# An antibody Fv at the surface of a DUF38 protein

The starting design was an antibody Fv of 231 residues, set against a DUF38 domain-containing protein from Cytophagales.

Target: MSQVTSDSQQLLFETSHSSLHQCDELERYILQFKGDSIHFRACELITFKRKVQKIDLVKLLDSETPDVEIVHMPHCDRIFAFTIEDVLELKELFAGAFTMLELNSMIHRQLVRRPF

Starting design: VH: QVQLVQSGAEVKKPGSSVKVSCKASGYTFTDYNFHWVRQAPGQGLEWMGIIYPKYGFAYYNQRFKGRVTITADESTSTAYMELSSLRSEDTAVYYCARIDLSLGALAYWGQGTLVTVSS VL: DIVMTQTPLSLSVTPGQPASISCRSSQSLEIFEDDTYLHWYLQKPGQSPQLLIYKVSNRFSGVPDRFSGSGSGTDFTLKISRVEAEDVGVYYCMQMVRDPPTFGQGTKLEIK

This is the structural model for those sequences.
Amino acid sequence: MSQVTSDSQQLLFETSHSSLHQCDELERYILQFKGDSIHFRACELITFKRKVQKIDLVKLLDSETPDVEIVHMPHCDRIFAFTIEDVLELKELFAGAFTMLELNSMIHRQLVRRPF
Amino acid sequence: QVQLVQSGAEVKKPGSSVKVSCKASGYTFTDYNFHWVRQAPGQGLEWMGIIYPKYGFAYYNQRFKGRVTITADESTSTAYMELSSLRSEDTAVYYCARIDLSLGALAYWGQGTLVTVSS
Amino acid sequence: DIVMTQTPLSLSVTPGQPASISCRSSQSLEIFEDDTYLHWYLQKPGQSPQLLIYKVSNRFSGVPDRFSGSGSGTDFTLKISRVEAEDVGVYYCMQMVRDPPTFGQGTKLEIK
Repeated sequence: MSQVTSDSQQLLFETSHSSLHQCDELERYILQFKGDSIHFRACELITFKRKVQKIDLVKLLDSETPDVEIVHMPHCDRIFAFTIEDVLELKELFAGAFTMLELNSMIHRQLVRRPF
Repeated sequence: QVQLVQSGAEVKKPGSSVKVSCKASGYTFTDYNFHWVRQAPGQGLEWMGIIYPKYGFAYYNQRFKGRVTITADESTSTAYMELSSLRSEDTAVYYCARIDLSLGALAYWGQGTLVTVSS
Repeated sequence: DIVMTQTPLSLSVTPGQPASISCRSSQSLEIFEDDTYLHWYLQKPGQSPQLLIYKVSNRFSGVPDRFSGSGSGTDFTLKISRVEAEDVGVYYCMQMVRDPPTFGQGTKLEIK
């Protein structure tokens, strides 16, 4: 049974193979994806989300296109490769997680650091 | 101690391909990404792309429209950049470079490889 | 692409005098809370680029303290307090904030 730390991590949303937590103590977001744990500052997460959201799923569904999409983040020098299933799961995860963040800000007037 | 040693100068004809190598030493090859940057004679620097050698994931500047292929060979600690369908404007010095992650900057550069494209 | 514009493109300086180089980006480079990935390089004649300043204002190892960087948003400056003969070369600013990473067009420094 995983140990729950007090207010250090809050689950925002989860899917079959992923989850996103907010950690106020570290001022980080933690993406768990297929056994990997990836830490983001708020602005990095927003940049990553936007890149994933721009992936053209129709193009990826074409049987003659590459099976993976590459996402590059130059400021932290990170490269990711995602399958169609990965992209669909990440889009679902971010839709749920960012809806939860918006709801939390309405209740507490404490916003996730403005993404822009 | 980090060293990046590139292959020698090449003269190529238009329409052909060139493959430049960059041999790394002084660190664990798969721990850091490689970047490729070129410089046309008398001109500035242009970023071409990056590779993550551990898995072979590469990302390219769209200006090259699929003419560039970046690969890596862990067994020889060597990264490669291949540019196809060469044109005269591809005449340039080609550099490999490695990031310093704590700095977030390209701190280590190869000596450069001159590729001349002429008929 | 983020366009990086350097001024001046050429600079001729008497030894011992200061020099200042401007770099302006077409978009703000401050999209990350604490860090701005704007770097400065010197390419001496016949050599590869060498890192001088990283993240706006931090000197790379071995870089003399007469070199300093500053700026924010879209406007960045590299200053050399007392130019020496060994400072001759072309200076480039570079952003690593958005794809693709881009360089300024370069500023050539010569000794008068």

All structures, and every gain, loss or tie described here, were computed rather than measured. Binder residues carry H: or L: for the heavy or light chain, and target residues have no prefix. Numbering is sequential along each chain.

The heavy chain lay across the target's strands. H:Asn33, H:His35 and H:Ile99 surrounded Asp77, while H:Trp47, H:Ile50, H:Tyr52, H:Phe57 and H:Tyr59 covered Ile70, His72, Ile79 and Ala81. The light chain met the loop at Pro74 and His75, and formed salt bridges from L:Asp35 to Arg41 and from L:Asp99 to Lys51. Each new design was made from the best design so far.

## CDR-H2 and the target's strands

The H:F57Y/L:P101I mutant was predicted to bind more avidly than the starting design. H:Phe57 had rested on Ala81, whereas tyrosine also reached Ile70 and Ile79. In CDR-L3, isoleucine packed against Pro74, which proline had only grazed. Elsewhere, L:Phe32 left Glu44, and L:Glu33 no longer sat near the like-charged Glu27. This design alone could not apportion the credit, and both mutations were carried forward.

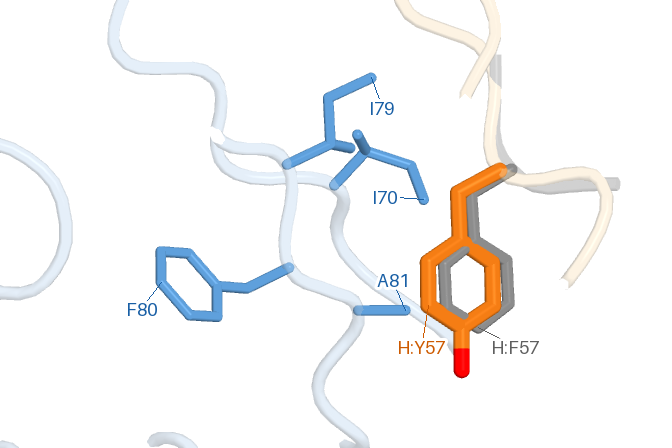
H:F57Y beside Ile70, Ile79, Phe80 and Ala81, with the old side chain gray, the new one orange and target residues blue. Here and below, any dashes link polar atoms that lie close in one sampled model; the text follows the consensus of the predictions, so the two can differ.

Under H:Y57V/H:I99T, the modelled interface became weaker. Valine touched the same residues as tyrosine, and threonine in CDR-H3 kept its contact with Asp77 while adding a hydrogen bond to it. The contacts did not explain the loss, and the pair was dropped.

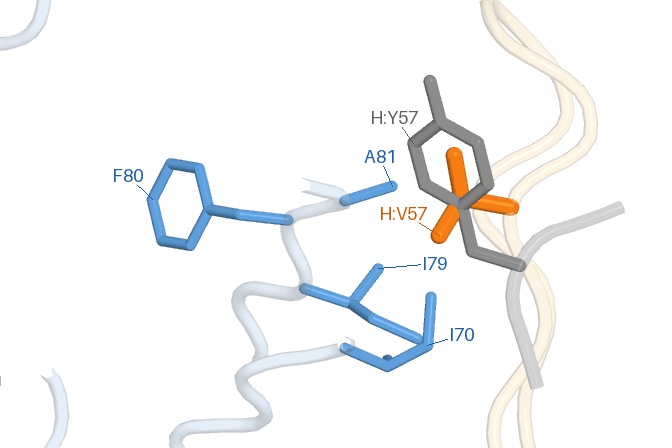
H:Y57V beside Ile70, Ile79, Phe80 and Ala81.

Next to the best design so far, the H:Y57F variant was expected to bind far worse. Tyrosine had covered Ile70, Ile79 and Ala81, but the variant could not be placed reliably on the target. Only a hydroxyl had been removed, which suggested that H:Tyr57 mattered to the earlier gain, although no hydrogen bond to the target explained why.

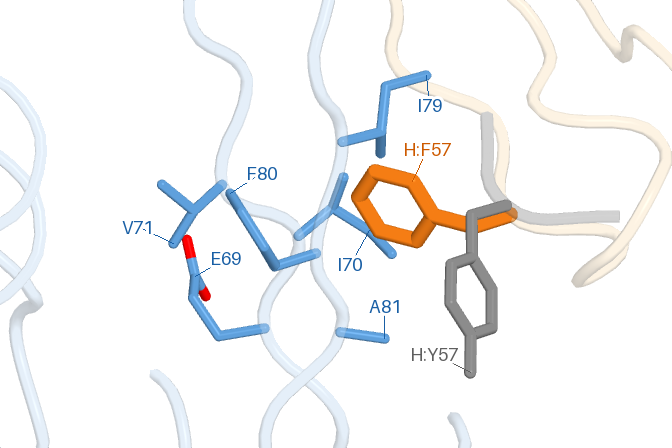
H:Y57F laid onto the earlier design's pose, near Ile70, Ile79 and Ala81.

## CDR-L1 near Arg41

The L:D34L variant's predicted affinity fell sharply. In the best design so far, L:Asp34 formed a salt bridge with Arg41 and lay against Cys43. Leucine could offer no counter-charge, a plausible cause, though its own contacts stayed unknown for want of a trustworthy pose.

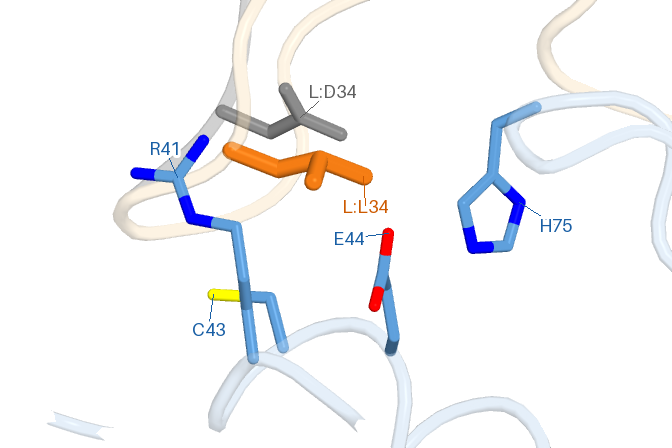
L:D34L with Arg41, Cys43, Glu44 and His75.

## Around Ile79, Lys51 and Asp77

The H:Y52D mutant was expected to bind more avidly than the best design so far. Aspartate touched Ile79 from CDR-H2 as tyrosine had, while H:Tyr57 lost its contact with that residue. Nothing in these contacts accounted for the gain. The mutation was kept.

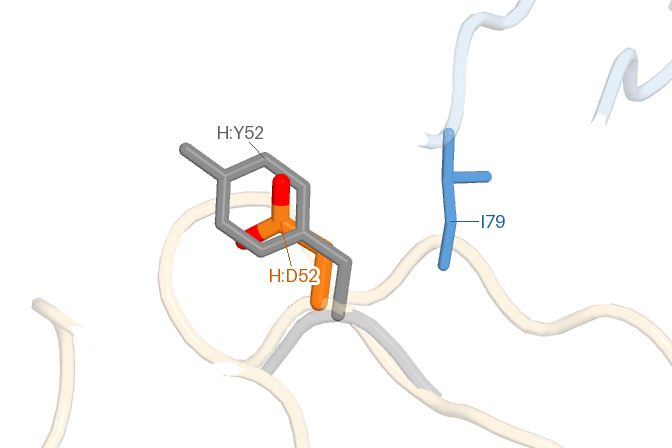
H:Y52D next to Ile79.

With L:R98D, the computed interface grew stronger. Arginine at this CDR-L3 position had only brushed Pro74, whereas aspartate joined L:Asp99 in pairing with Lys51 on the target's helix. Removing a positive charge near that lysine may have helped, as may the new salt bridge. This mutation was also carried forward.

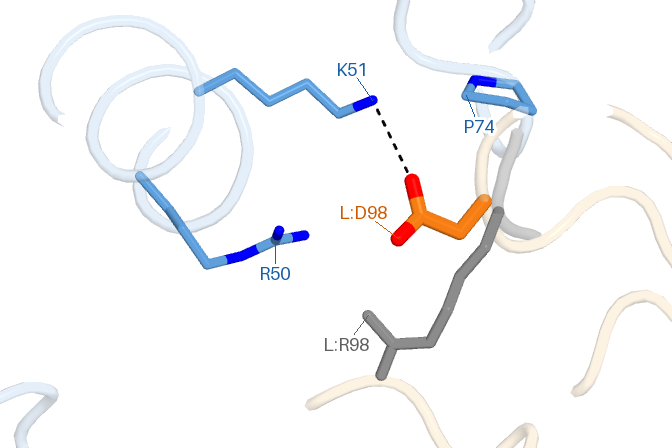
L:R98D with Arg50, Lys51 and Pro74.

Compared with that design, the H:N33S/L:D98K variant was predicted to bind much worse. In CDR-H1, serine kept a hydrogen bond to Asp77 but lost the one asparagine had made to its backbone. L:Lys98 gave up the salt bridge, barely reached Pro74 and returned a positive charge to the neighbourhood of Lys51. Either mutation, or both, could have been responsible.

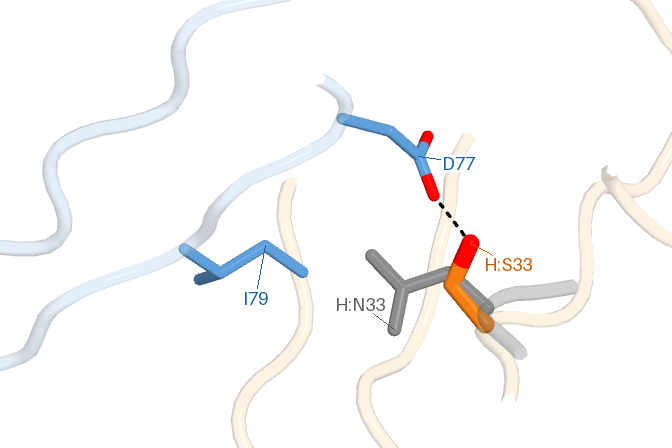
H:N33S with Asp77 and Ile79.

## Hydrophobic side chains in CDR-L1 and CDR-H2

The L:F32S variant's computed affinity decreased. Phenylalanine had by now settled against Ile46 on the helix, while serine merely skimmed Arg41. L:Asp34 also lost its contacts with Arg41 and Cys43, and L:Asp35 took over the salt bridge. The ring therefore seemed both to cover a hydrophobic spot and to position its loop.

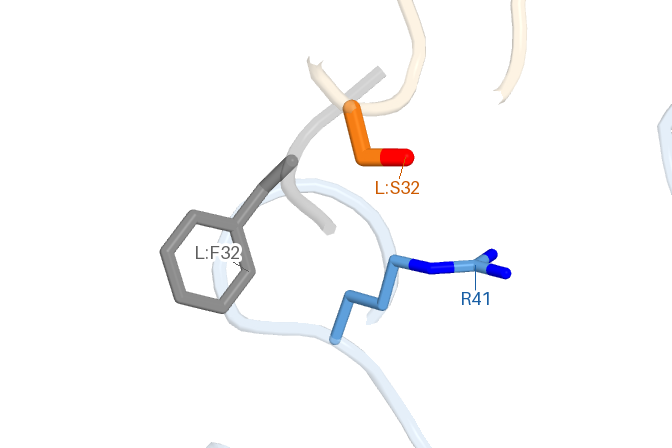
L:F32S near Arg41, with the old binder laid onto the new pose.

The H:Y59I mutant was predicted to bind far less avidly than the best design so far. Isoleucine still met Ile70 and His72, but the framework residue H:Trp47 lost His72, while H:Asn33 gained packing against Asp77. A broad aromatic ring may have supported the arrangement around His72 in a way that a short, branched side chain could not.

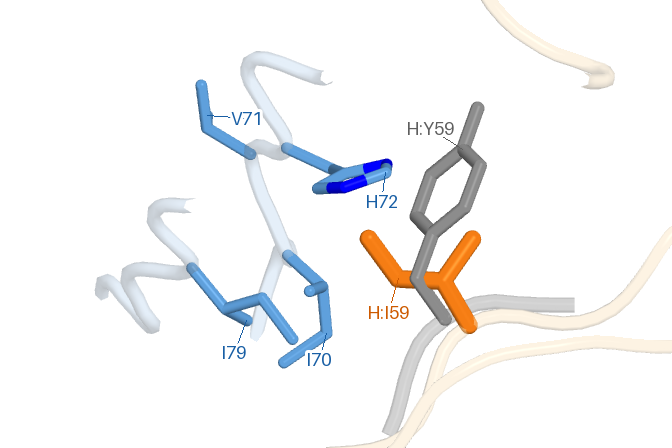
H:Y59I with Ile70, Val71, His72 and Ile79.

Under H:I51L, the modelled interface became neither stronger nor weaker. Isoleucine had scarcely reached Ile79, and leucine made no consistent contact with the target, so there was probably little to gain or lose. H:Ile51 stayed.

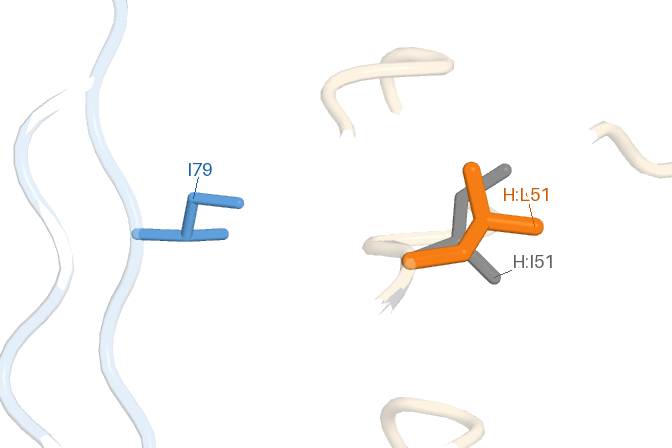
H:I51L near Ile79.

## CDR-L3 between Lys51 and His72

Next to the best design so far, the L:V97Y/L:D98W variant was expected to bind worse. Valine had lightly touched Pro74 and His75. Tyrosine packed against His75 and hydrogen-bonded to Thr47, but L:Ile31 lost its own contact with His75. Tryptophan surrendered the salt bridge to Lys51 and only grazed Pro74. The new contacts apparently failed to offset the losses, though neither mutation was tested alone.

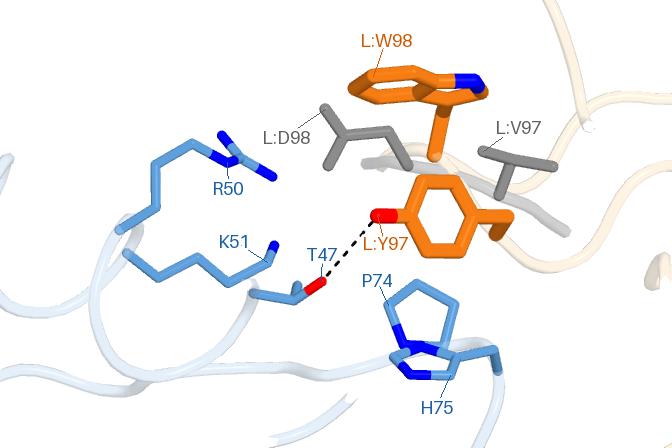
L:V97Y/L:D98W with Thr47, Arg50, Lys51, Pro74 and His75.

The L:D98H variant's predicted affinity was maintained. Histidine lost the salt bridge to Lys51 and made only marginal contact with Pro74. The bridge thus appeared dispensable in this variant, although the contacts did not show what compensated for it. L:Asp98 was retained.

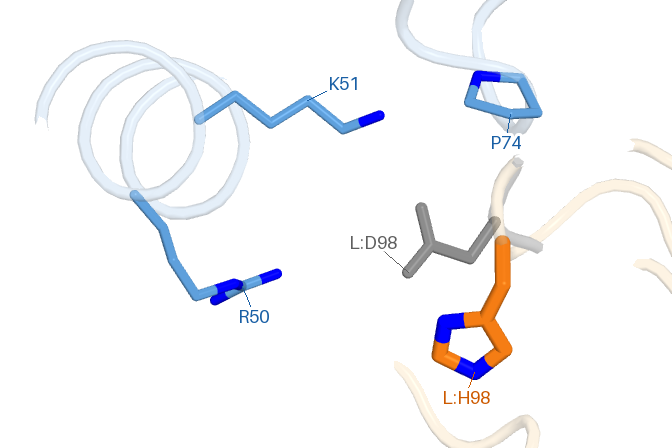
L:D98H with Arg50, Lys51 and Pro74.

The L:D99L mutant was expected to bind much less avidly than the best design so far. Aspartate had paired with Lys51, hydrogen-bonded to His72 and packed against His72 and Pro74. Leucine kept only the His72 packing, and the binder shifted. H:Trp47 and H:Ile50 left His72, and H:Asn33 lost a hydrogen bond to Asp77. New contacts arose from H:Leu101 to Cys76, L:Ile31 to Thr47 and L:Asp35 to Arg41, without making up the difference. The carboxylate of L:Asp99 probably helped hold both chains in register.

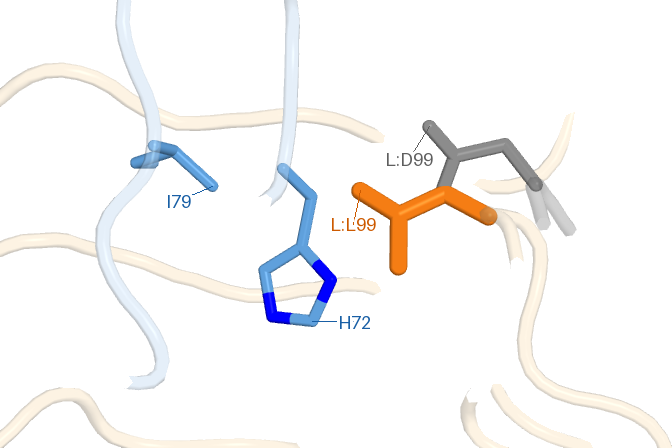
L:D99L with His72 and Ile79, the old binder laid onto the new pose.

## CDR-H3 at Asp77

With H:I99V, the computed interface stayed about as strong. Valine, one carbon smaller, still packed against Asp77, although H:Asn33 lost a hydrogen bond to that residue. Either branched aliphatic side chain seemed adequate, and isoleucine remained.

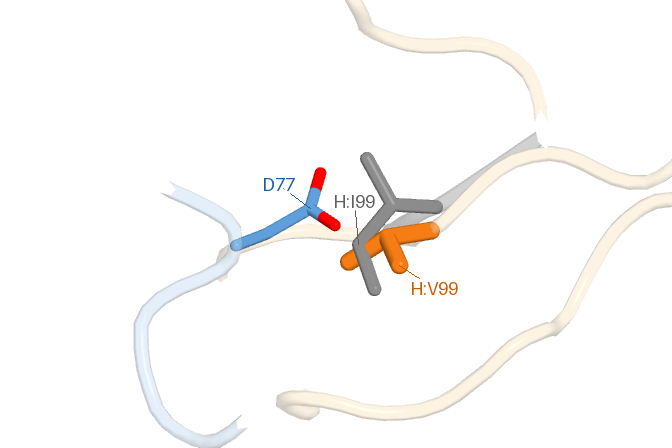
H:I99V against Asp77.

## Around Lys51, Ile79 and Ala42

Against the best design so far, the L:D98S variant was predicted to bind worse. Serine lost the Lys51 salt bridge and hardly touched Pro74, and L:Phe32 came away from Ile46. Since histidine had given up the same bridge without penalty, the lost packing in CDR-L1 may have made the difference.

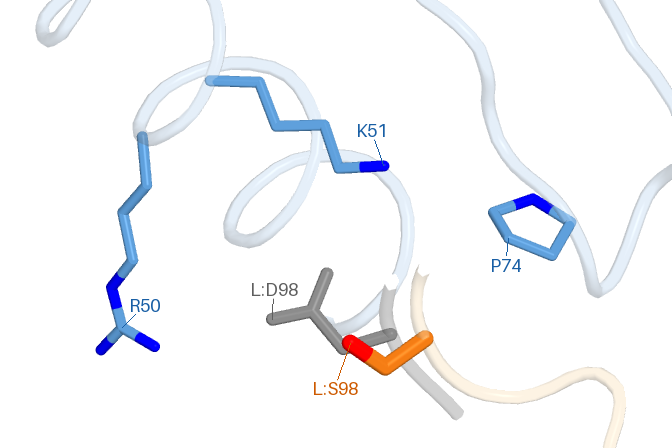
L:D98S with Arg50, Lys51 and Pro74.

The H:D52V variant's modelled affinity decreased. Valine packed against Ile79, which aspartate by this stage only brushed. Both tyrosine and valine had now fared worse than aspartate despite touching Ile79. That suggested a preference for a small polar or acidic residue, for reasons the contacts did not reveal.

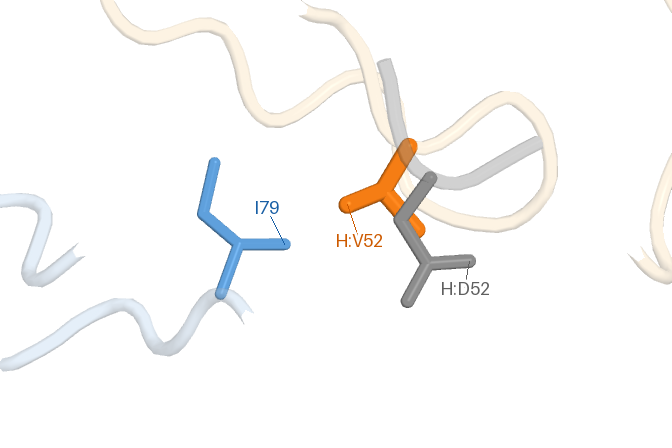
H:D52V next to Ile79.

The L:E33L mutant was predicted to bind about as well as the best design so far. Glutamate had made glancing contact with Arg41, Ala42 and Cys43, and leucine did the same with the latter two. This CDR-L1 position seemed to contribute little, and the mutation was not kept.

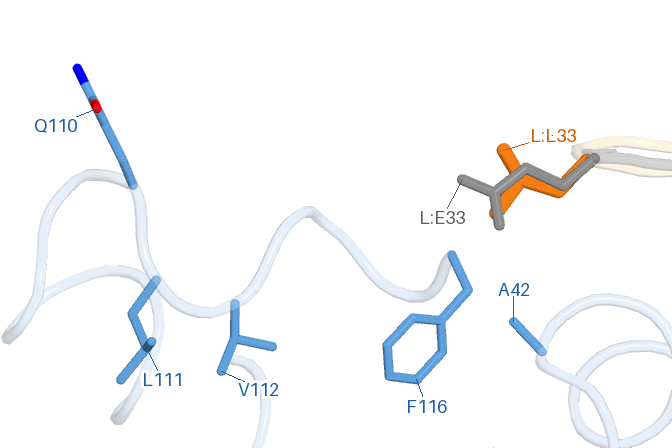
L:E33L with Ala42, Gln110, Leu111, Val112 and Phe116.

## The whole interface

The best design overall carried H:Y52D/H:F57Y/L:R98D/L:P101I. It was predicted to bind far better than the start, and its interface was modelled with confidence.

Final design: VH: QVQLVQSGAEVKKPGSSVKVSCKASGYTFTDYNFHWVRQAPGQGLEWMGIIDPKYGYAYYNQRFKGRVTITADESTSTAYMELSSLRSEDTAVYYCARIDLSLGALAYWGQGTLVTVSS VL: DIVMTQTPLSLSVTPGQPASISCRSSQSLEIFEDDTYLHWYLQKPGQSPQLLIYKVSNRFSGVPDRFSGSGSGTDFTLKISRVEAEDVGVYYCMQMVDDPITFGQGTKLEIK

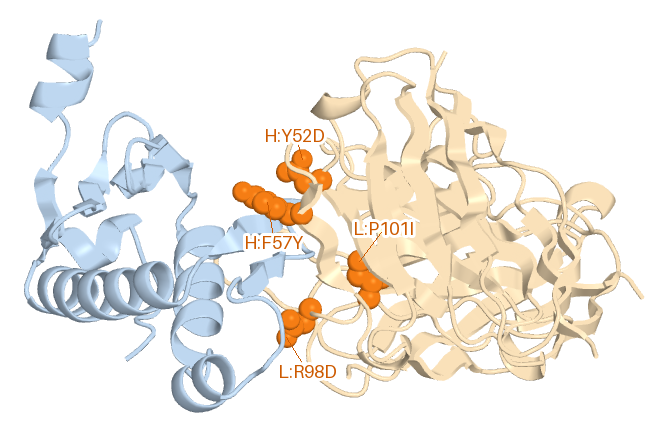
The final complex, with the target pale blue, the binder pale orange and side chains that differ from the start as orange spheres.

The predictions favored a binder that brought aromatic rings to the target's hydrophobic patches and aspartates to its basic residues. That meant H:Tyr57 and H:Tyr59 over the strands, L:Phe32 on Ile46, L:Asp34 at Arg41, and L:Asp99 between Lys51 and His72. Aspartate or histidine suited L:98, and aspartate did best at H:52. The favored design also kept hydrogen bonds from H:Asn33 and H:His35 to Asp77, a backbone hydrogen bond from L:Met96 to His75, and L:Ile101 on Pro74, though none of these was tested in isolation.

The predictions argued against leucine at L:34 or L:99, arginine or serine at L:98, tyrosine or valine at H:52, phenylalanine at H:57, and loss of the rings at H:59 and L:32. They left room for leucine at H:51 or L:33 and for valine at H:99.